The target was 5-formyltetrahydrofolate cyclo-ligase from Bacteroidales.

Target sequence: MEEKNDIRTFIRQQKNLHTQEQLASMSEAVCNSIVCDGQWRLCNTVLLYYPLQDEVDVRPLIQMAHQAGHRVLLPVVVGQDLELRLYQGEDSLRAGAYNIMEPVGPLFPPEQYCQIQMAIVPGMAFSASGQRLGRGKGYYDRLLPQLSQAYKIGVCFPFQFLTDVPSEEHDVAMNEVVCG

Starting minibinder sequence: MTEKEREKEAKIEMYTRNFFNRVARLYELLVENGYSEDAIEEFLEAIDEQYERFIEKIEEVLSE

Co-folded model of the target and the binder:
């Protein structure tokens, strides 16, 4: 839909108006909010993501959860879908296409997705009601319905929080939105 | 209503929704972990912390 693409274009323009230092400061605010969430300490199995340069940098959360002995899962693109892999430290990451770091740890199979207690979810835009707009490839749109028991936190920069986000009938809403 | 006012209302809605969903989740986790004295104390401390953060966020928006 052309409306979704207009939003994506606007968000990319906003990202280009910010320095890496500004984006890093916004990322720190997001990470602090999540760490201060009372459930963060109580969840043993968490889904995170390895951030692209223009995404909220959640690498501190990956490190903290791993060092605390929690299971950290990271997605990797395989064909049209995401697979989840266990993060086992820096040695369990490998540079893939375009120097995007990919997890190469053990597969976390779909039969165990019900064990995921919290999911930190990136997107192009989020609304107050938890509506999410992705990059347009559908990866998270296909994954999120399989995570029905996970508490889902959409994370974004402040300019990615919009009053209205186009949504479809079967879209999975976030339980909360944290914007830096 | 102005665009600025719409943006403030959306932020208030977001922070409010976040707070109540976090509280409901904390209660679910308390139930799942039983009602030990330690679990109840941690639950109450977490609720207090979330309330203080929620109020701070609302005050920040209203001061914009």
């Amino acid at each position: 839909m052309e409306e979704k693409n207009d939003i994506r274009t606007f968000i990319r323009q906003q990202k280009n108006l910010h320095t890496q230092e500004q984006l890093a400061s916004m990322s720190e605010a997001v990470c602090n909010s999540i760490v201060c969430d009372g459930q963060w300490r109580l969840c043993n199995t968490v889904l995170l993501y390895y951030p692209l340069q223009d995404e909220v940098d959640v690498r501190p959360l990956i490190q903290m959860a791993h060092q605390a002995g929690h299971r950290v899962l990271l997605p990797v693109v395989v064909g049209q879908d995401l697979e989840l892999r266990l993060y086992q430290g820096e040695d369990s990451l490998r540079a893939g296409a375009y120097n995007i770091m990919e997890p190469v740890g053990p597969l976390f199979p779909p039969e165990q997705y019900c064990q995921i207690q919290m999911a930190i979810v990136p997107g192009m835009a989020f609304s107050a009601s938890g509506q999410r707009l992705g990059r347009g490839k559908g990866y998270y749109d296909r994954l999120l319905p399989q995570l029905s028991q996970a508490y889902k936190i959409g994370v974004c920069f402040p300019f990615q929080f919009l009053t209205d986000v186009p949504s479809e009938e079967h879209d999975v809403a976030m339980n909360e939105v944290v914007c830096g | 209503m102005t665009e600025k006012e719409r943006e403030k209302e959306a932020k208030i809605e977001m922070y409010t929704r976040n707070f109540f969903n976090r509280v409901a989740r904390l209660y679910e986790l308390l139930v799942e972990n039983g009602y030990s004295e330690d679990a109840i104390e941690e639950f109450l401390e977490a609720i207090d912390e979330q309330y203080e953060r929620f109020i701070e966020k609302i005050e920040e928006v209203l001061s914009e």

All structures and effects on binding described here came from computational prediction, not laboratory measurement.

The predicted affinity conferred by Glu7→Leu/Met14→Arg/Glu49→Lys trailed that of the starting binder, which remained the working design. Leu7 packed against target Phe161 and Thr163, where glutamate had only grazed Thr163, and Lys49 gave up a marginal contact with target Arg41. Arg14 kept methionine's target neighbours, Ala128, Phe161, Val177 and Cys179, but this largely nonpolar patch probably suited a charge poorly. Binder Arg25 also lost its hydrogen bond to target Gln39.

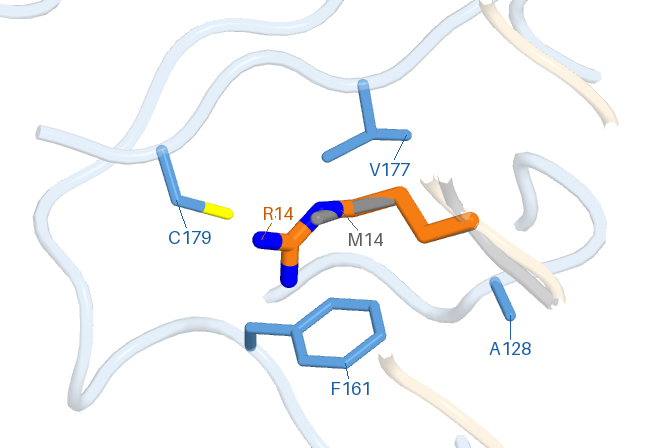
Met14→Arg, with the old side chain in gray, the new in orange, and target Ala128, Phe161, Val177 and Cys179 in blue. These views use one predicted model apiece and draw its polar contacts as dashes; some don't hold up in repeat predictions, and the text doesn't count them.

Computed affinity following Glu13→Val/Arg25→Ser/Leu29→His turned out far lower. The candidate could not be placed reliably on the target, leaving only the old contacts as clues. Glu13 had rested on target Ala128, and Leu29 on target Gln39 and Leu42. Arg25 had lain against target Tyr151 while hydrogen-bonding to Gln39 and the Gln117 backbone, a reach that serine presumably could not match.

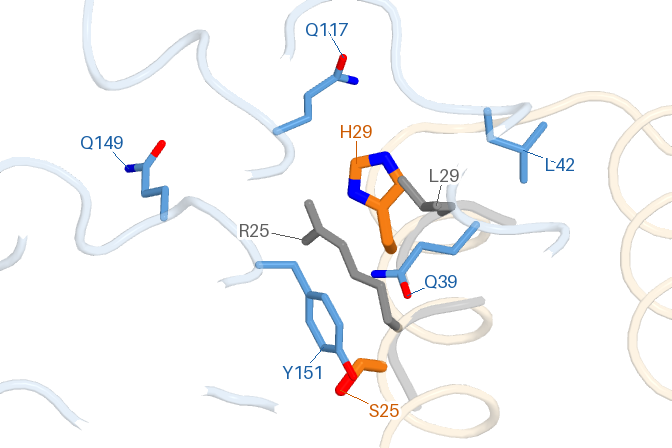
Arg25→Ser/Leu29→His beside target Gln39, Leu42, Gln117 and Tyr151.

When Glu42→Met/Glu49→Leu/Gln50→Asn was introduced, the modelled complex was weaker. On the binder's second helix, Met42 settled against target Arg41, while Leu49 found no lasting partner. Asn50, a methylene shorter than glutamine, lost the hydrogen bond to the backbone of target Cys36, and binder Arg53 slipped off the same cysteine. These losses may have outweighed the new packing.

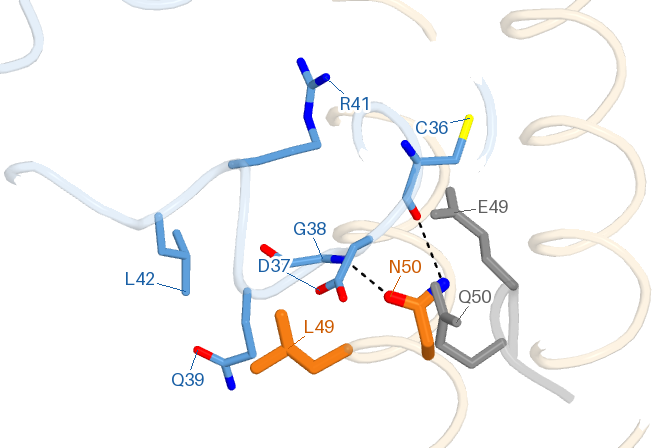
Gln50→Asn/Glu49→Leu near target Cys36, Asp37, Gly38 and Arg41.

Once Arg17→His/Asn21→Lys/Arg53→Leu was made, the binder was predicted to grip the target far more loosely than the working design did. From the first helix, Arg17 had hydrogen-bonded to the target backbone at Ser129, Met174 and Asn175; histidine reached only Asn175. Lys21 stayed against target Tyr151 but lost asparagine's bond to the Asn175 backbone, and Leu53 left target Cys36. The thinner hydrogen-bond network was a likely cause.

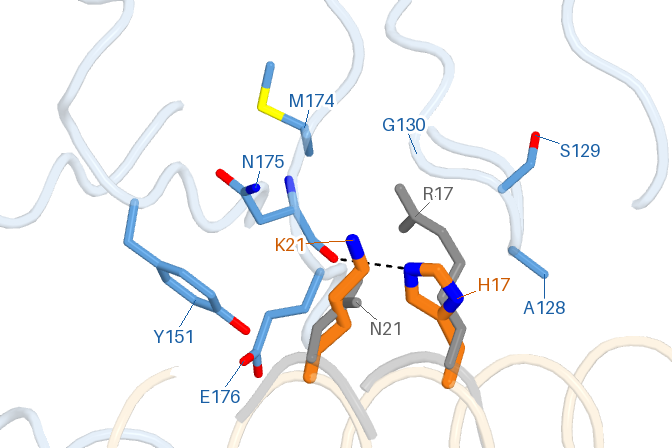
Arg17→His/Asn21→Lys with target Ser129, Tyr151, Met174 and Asn175.

The computed verdict on Arg6→Met/Arg17→Lys/Arg25→Ala/Arg53→Lys was greatly reduced binding. Contacts at binder positions 6 and 53 were unchanged. Lys17 retained the charge but bonded only to target Ser129, suggesting that arginine's broad guanidinium group was needed to bridge the site. Ala25 still touched target Tyr151 but lost the bonds to Gln39 and Gln117, so the cost could not be assigned to position 17 alone.

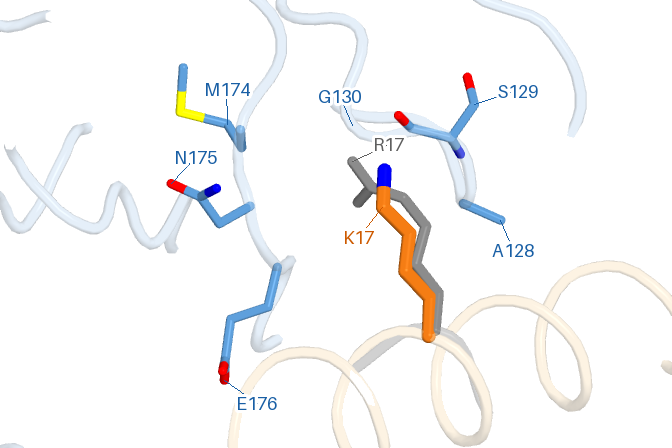
Arg17→Lys among target Ser129, Met174 and Asn175.

In comparison to the working design, the binder carrying Glu7→Leu/Asp38→Glu/Ala46→Glu/Glu49→Lys showed a predicted gain in affinity, and all four substitutions were carried forward. Where alanine had only brushed target Gly38, Glu46 packed against it and hydrogen-bonded to its backbone. Leu7 met the ring of target Phe161, and binder Ala10 picked up target Thr163. Glu38 and Lys49 made no stable contact. Because Leu7 and Lys49 had also appeared in the first candidate, suspicion for that earlier loss fell more heavily on Arg14.

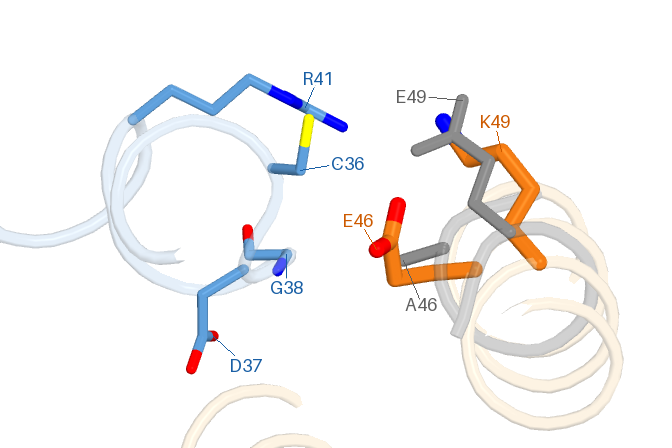
Ala46→Glu/Glu49→Lys near target Asp37, Gly38 and Arg41.

The modelled affinity conferred by Ala10→Ser/Arg17→Pro/Asn18→Gln/Asn21→Ser fell far short of the new working design's. No dependable bound arrangement emerged. Arg17, Asn18 and Asn21 had all bonded to the target backbone, Asn18 at Val177, and Ala10 had sat against target Phe161 and Thr163. Proline could not donate arginine's hydrogen bonds and may also have distorted the first helix.

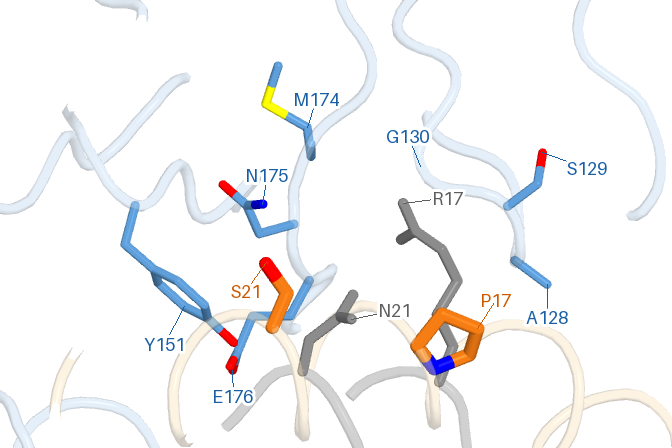
Arg17→Pro/Asn21→Ser, superimposed on the earlier design's pose, with target Ser129, Tyr151, Met174 and Asn175.

Predicted affinity following Met14→Arg/Leu26→Phe/Tyr27→Phe turned out essentially unchanged, and the working design was retained. Arg14 again occupied methionine's nonpolar patch. Phe26 kept leucine's contacts with target Gly38 and Gln39 and extended to Leu42, while position 27 stayed off the interface. The added packing may have offset a penalty from Arg14, although neither substitution was tested alone.

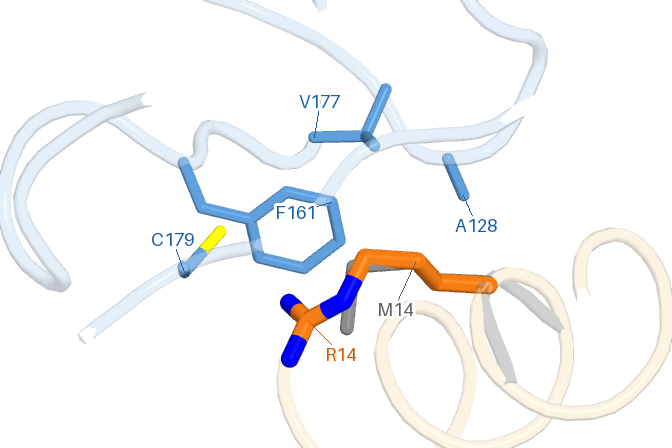
Met14→Arg against target Ala128, Phe161, Val177 and Cys179.

When Met14→Arg/Glu45→Arg/Glu56→Ser was introduced, the computed complex was much weaker. Binder positions 45 and 56 had no consistent target partner before or after, and Arg14 kept the same neighbours. Elsewhere, Ala10 lost target Thr163, Leu26 lost target Gly38, and Arg25 lost its bond to target Gln39. An uncompensated charge in the nonpolar patch was a plausible contributor.

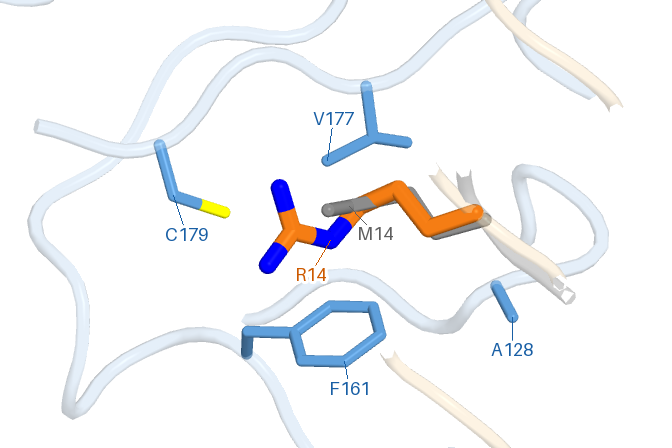
Target Ala128, Phe161, Val177 and Cys179 around Met14→Arg.

Once Val23→Ile/Leu26→Phe/Asn33→Arg was made, the binder was expected to grip the target more tightly, and this candidate became the working design. Phe26 lay against target Gly38 and Leu42, giving up Gln39. Arg33 also reached target Leu42, where asparagine had made no contact, though it brought a like charge near target Arg41. Ile23 stayed outside the interface. Binder Glu42 gained a salt bridge to target Arg41, and binder Arg22 traded a hydrogen bond with target Tyr151 for one to the Ser33 backbone. Better coverage of Leu42 and the salt bridge may have outweighed contacts lost by binder Glu46 and Arg53.

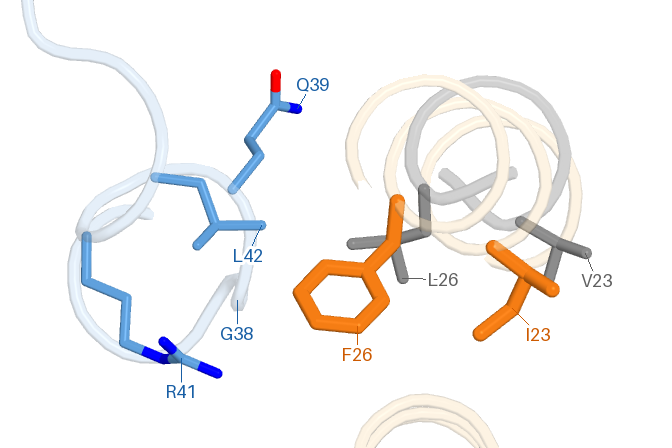
Leu26→Phe/Val23→Ile with target Gly38, Gln39, Arg41 and Leu42.

The predicted verdict on Met14→Arg/Val31→Ala/Ser36→Thr was sharply reduced binding. The contacts did not explain it: Arg14 touched the same residues as methionine, and binder positions 31 and 36, the latter in the loop, never engaged the target steadily. Burial of a charge remained a possibility, as did an effect on the binder's own fold.

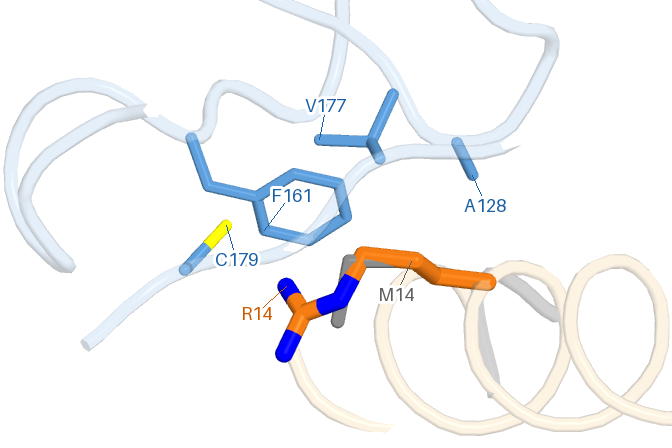
Met14→Arg facing target Ala128, Phe161, Val177 and Cys179.

In comparison to the working design, the binder carrying Leu7→Arg/Ala10→Leu/Arg17→Phe/Arg53→Glu showed a large loss of computed affinity. Arg7 exchanged packing for hydrogen bonds to the target backbone at Pro158 and Phe161, Leu10 added target Leu162, and Glu53 nearly let go of target Cys36. Phe17 spread over target Ala128, Ser129, Gly130, Asn175 and Glu176 but formed none of arginine's hydrogen bonds. Broader packing apparently could not replace them, though the other substitutions may have shared the blame.

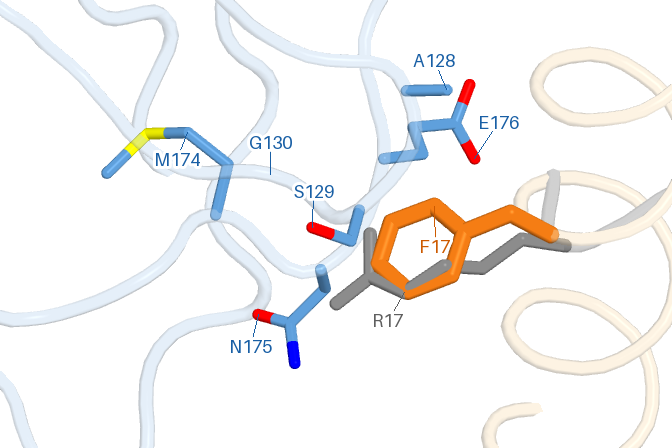
Arg17→Phe beside target Ala128, Ser129, Gly130, Asn175 and Glu176.

The predicted affinity conferred by Glu52→Lys/Val61→Ile/Ser63→Ala roughly equalled that of the working design, which was kept. None of these second-helix positions held a target contact in either form, which probably explained why even a charge reversal was tolerated.

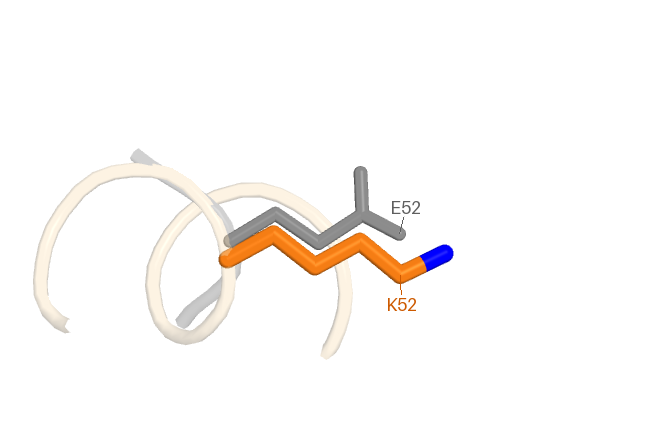
Glu52→Lys, with no target residue near enough to be drawn.

Modelled affinity following Arg17→Lys/Asn18→Tyr/Asn21→Gln/Phe26→Tyr turned out far lower. The candidate's position on the target was too uncertain to read new contacts. Altering binder positions 17, 18 and 21 together probably disrupted their bonds to the target backbone, which depended on side-chain length and shape. Any effect of the added hydroxyl at position 26, previously beside target Gly38 and Leu42, could not be separated out.

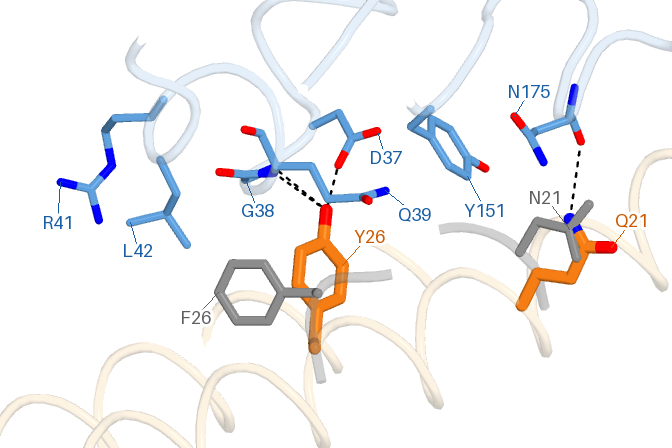
Phe26→Tyr/Asn21→Gln with target Gly38, Leu42, Tyr151 and Asn175.

When Met14→Val/Asn18→Tyr/Leu29→Thr was introduced, the predicted complex was far weaker, with no trustworthy binding geometry. Valine may have been too short to fill methionine's patch, and tyrosine too bulky to reproduce asparagine's bond to target Val177. Threonine offered less nonpolar surface where leucine had met target Gln39 and Leu42.

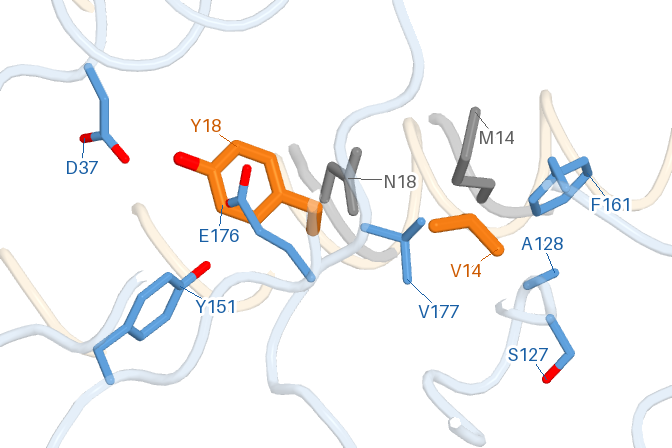
Met14→Val/Asn18→Tyr, overlaid on the earlier design's pose, with target Ala128, Phe161, Glu176 and Val177.

Once Met14→Gln/Arg17→Ile/Arg22→Met/Arg33→Val was made, the binder was predicted to hold the target much more loosely, and no convincing complex was obtained. Methionine could not keep Arg22's salt bridges to target Asp37 and Glu176, nor isoleucine Arg17's bonds to the target backbone. Gln14 added polarity at a nonpolar site, and Val33 shortened the reach toward target Leu42. Any of these could have contributed.

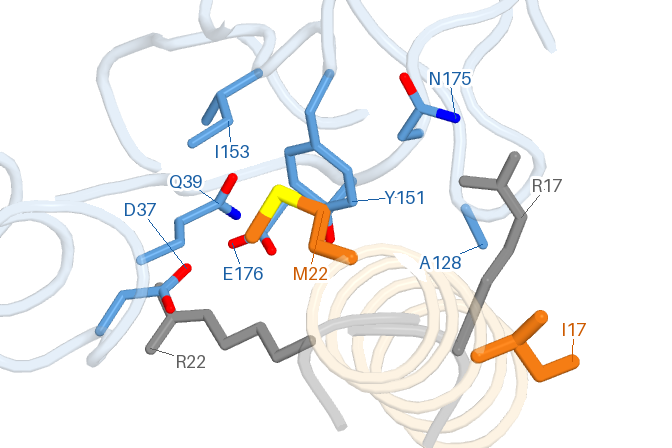
Arg17→Ile/Arg22→Met, placed on the earlier design's pose, with target Asp37, Tyr151, Asn175 and Glu176.

The best design overall carried Glu7→Leu/Val23→Ile/Leu26→Phe/Asn33→Arg/Asp38→Glu/Ala46→Glu/Glu49→Lys. It was predicted to bind better than the starting binder, through a confidently modelled interface.

Final sequence: MTEKERLKEAKIEMYTRNFFNRIARFYELLVERGYSEEAIEEFLEEIDKQYERFIEKIEEVLSE

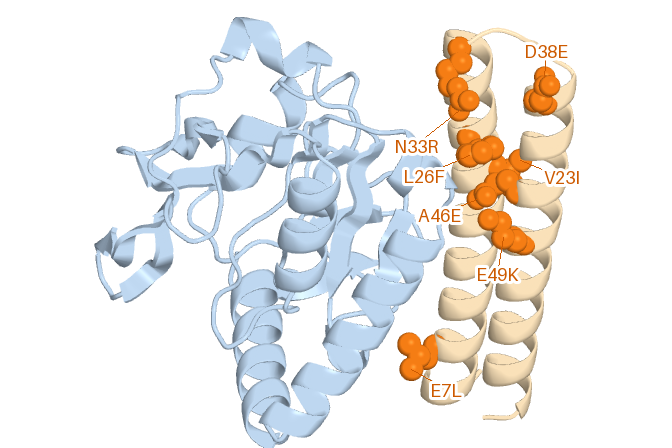
The whole final complex, with the target pale blue, the binder pale orange, and side chains that differ from the start as orange spheres.

The predictions favored a first helix with a polar centre flanked by nonpolar packing, although the grouped substitutions left each position's role an inference. At the centre, Arg17, Asn18 and Asn21 hydrogen-bonded to the target backbone, Arg22 paired with target Asp37 and Glu176, and Arg25 reached target Gln39 and Gln117. On one side, Leu7, a small Ala10 and a flexible, uncharged Met14 covered the area around target Phe161. On the other, an aromatic Phe26, Leu29 and the long Arg33 covered target Leu42. The second helix added support through acidic Glu42 at target Arg41, Glu46 at target Gly38, and Gln50 and Arg53 at target Cys36.

The predictions tolerated changes at binder positions 52, 61 and 63. They generally disfavored candidates with a charge at position 14, and consistently disfavored those that shortened Arg25 or Gln50, reshaped Asn18 or Asn21, made position 29 polar, or replaced Arg17, even with lysine.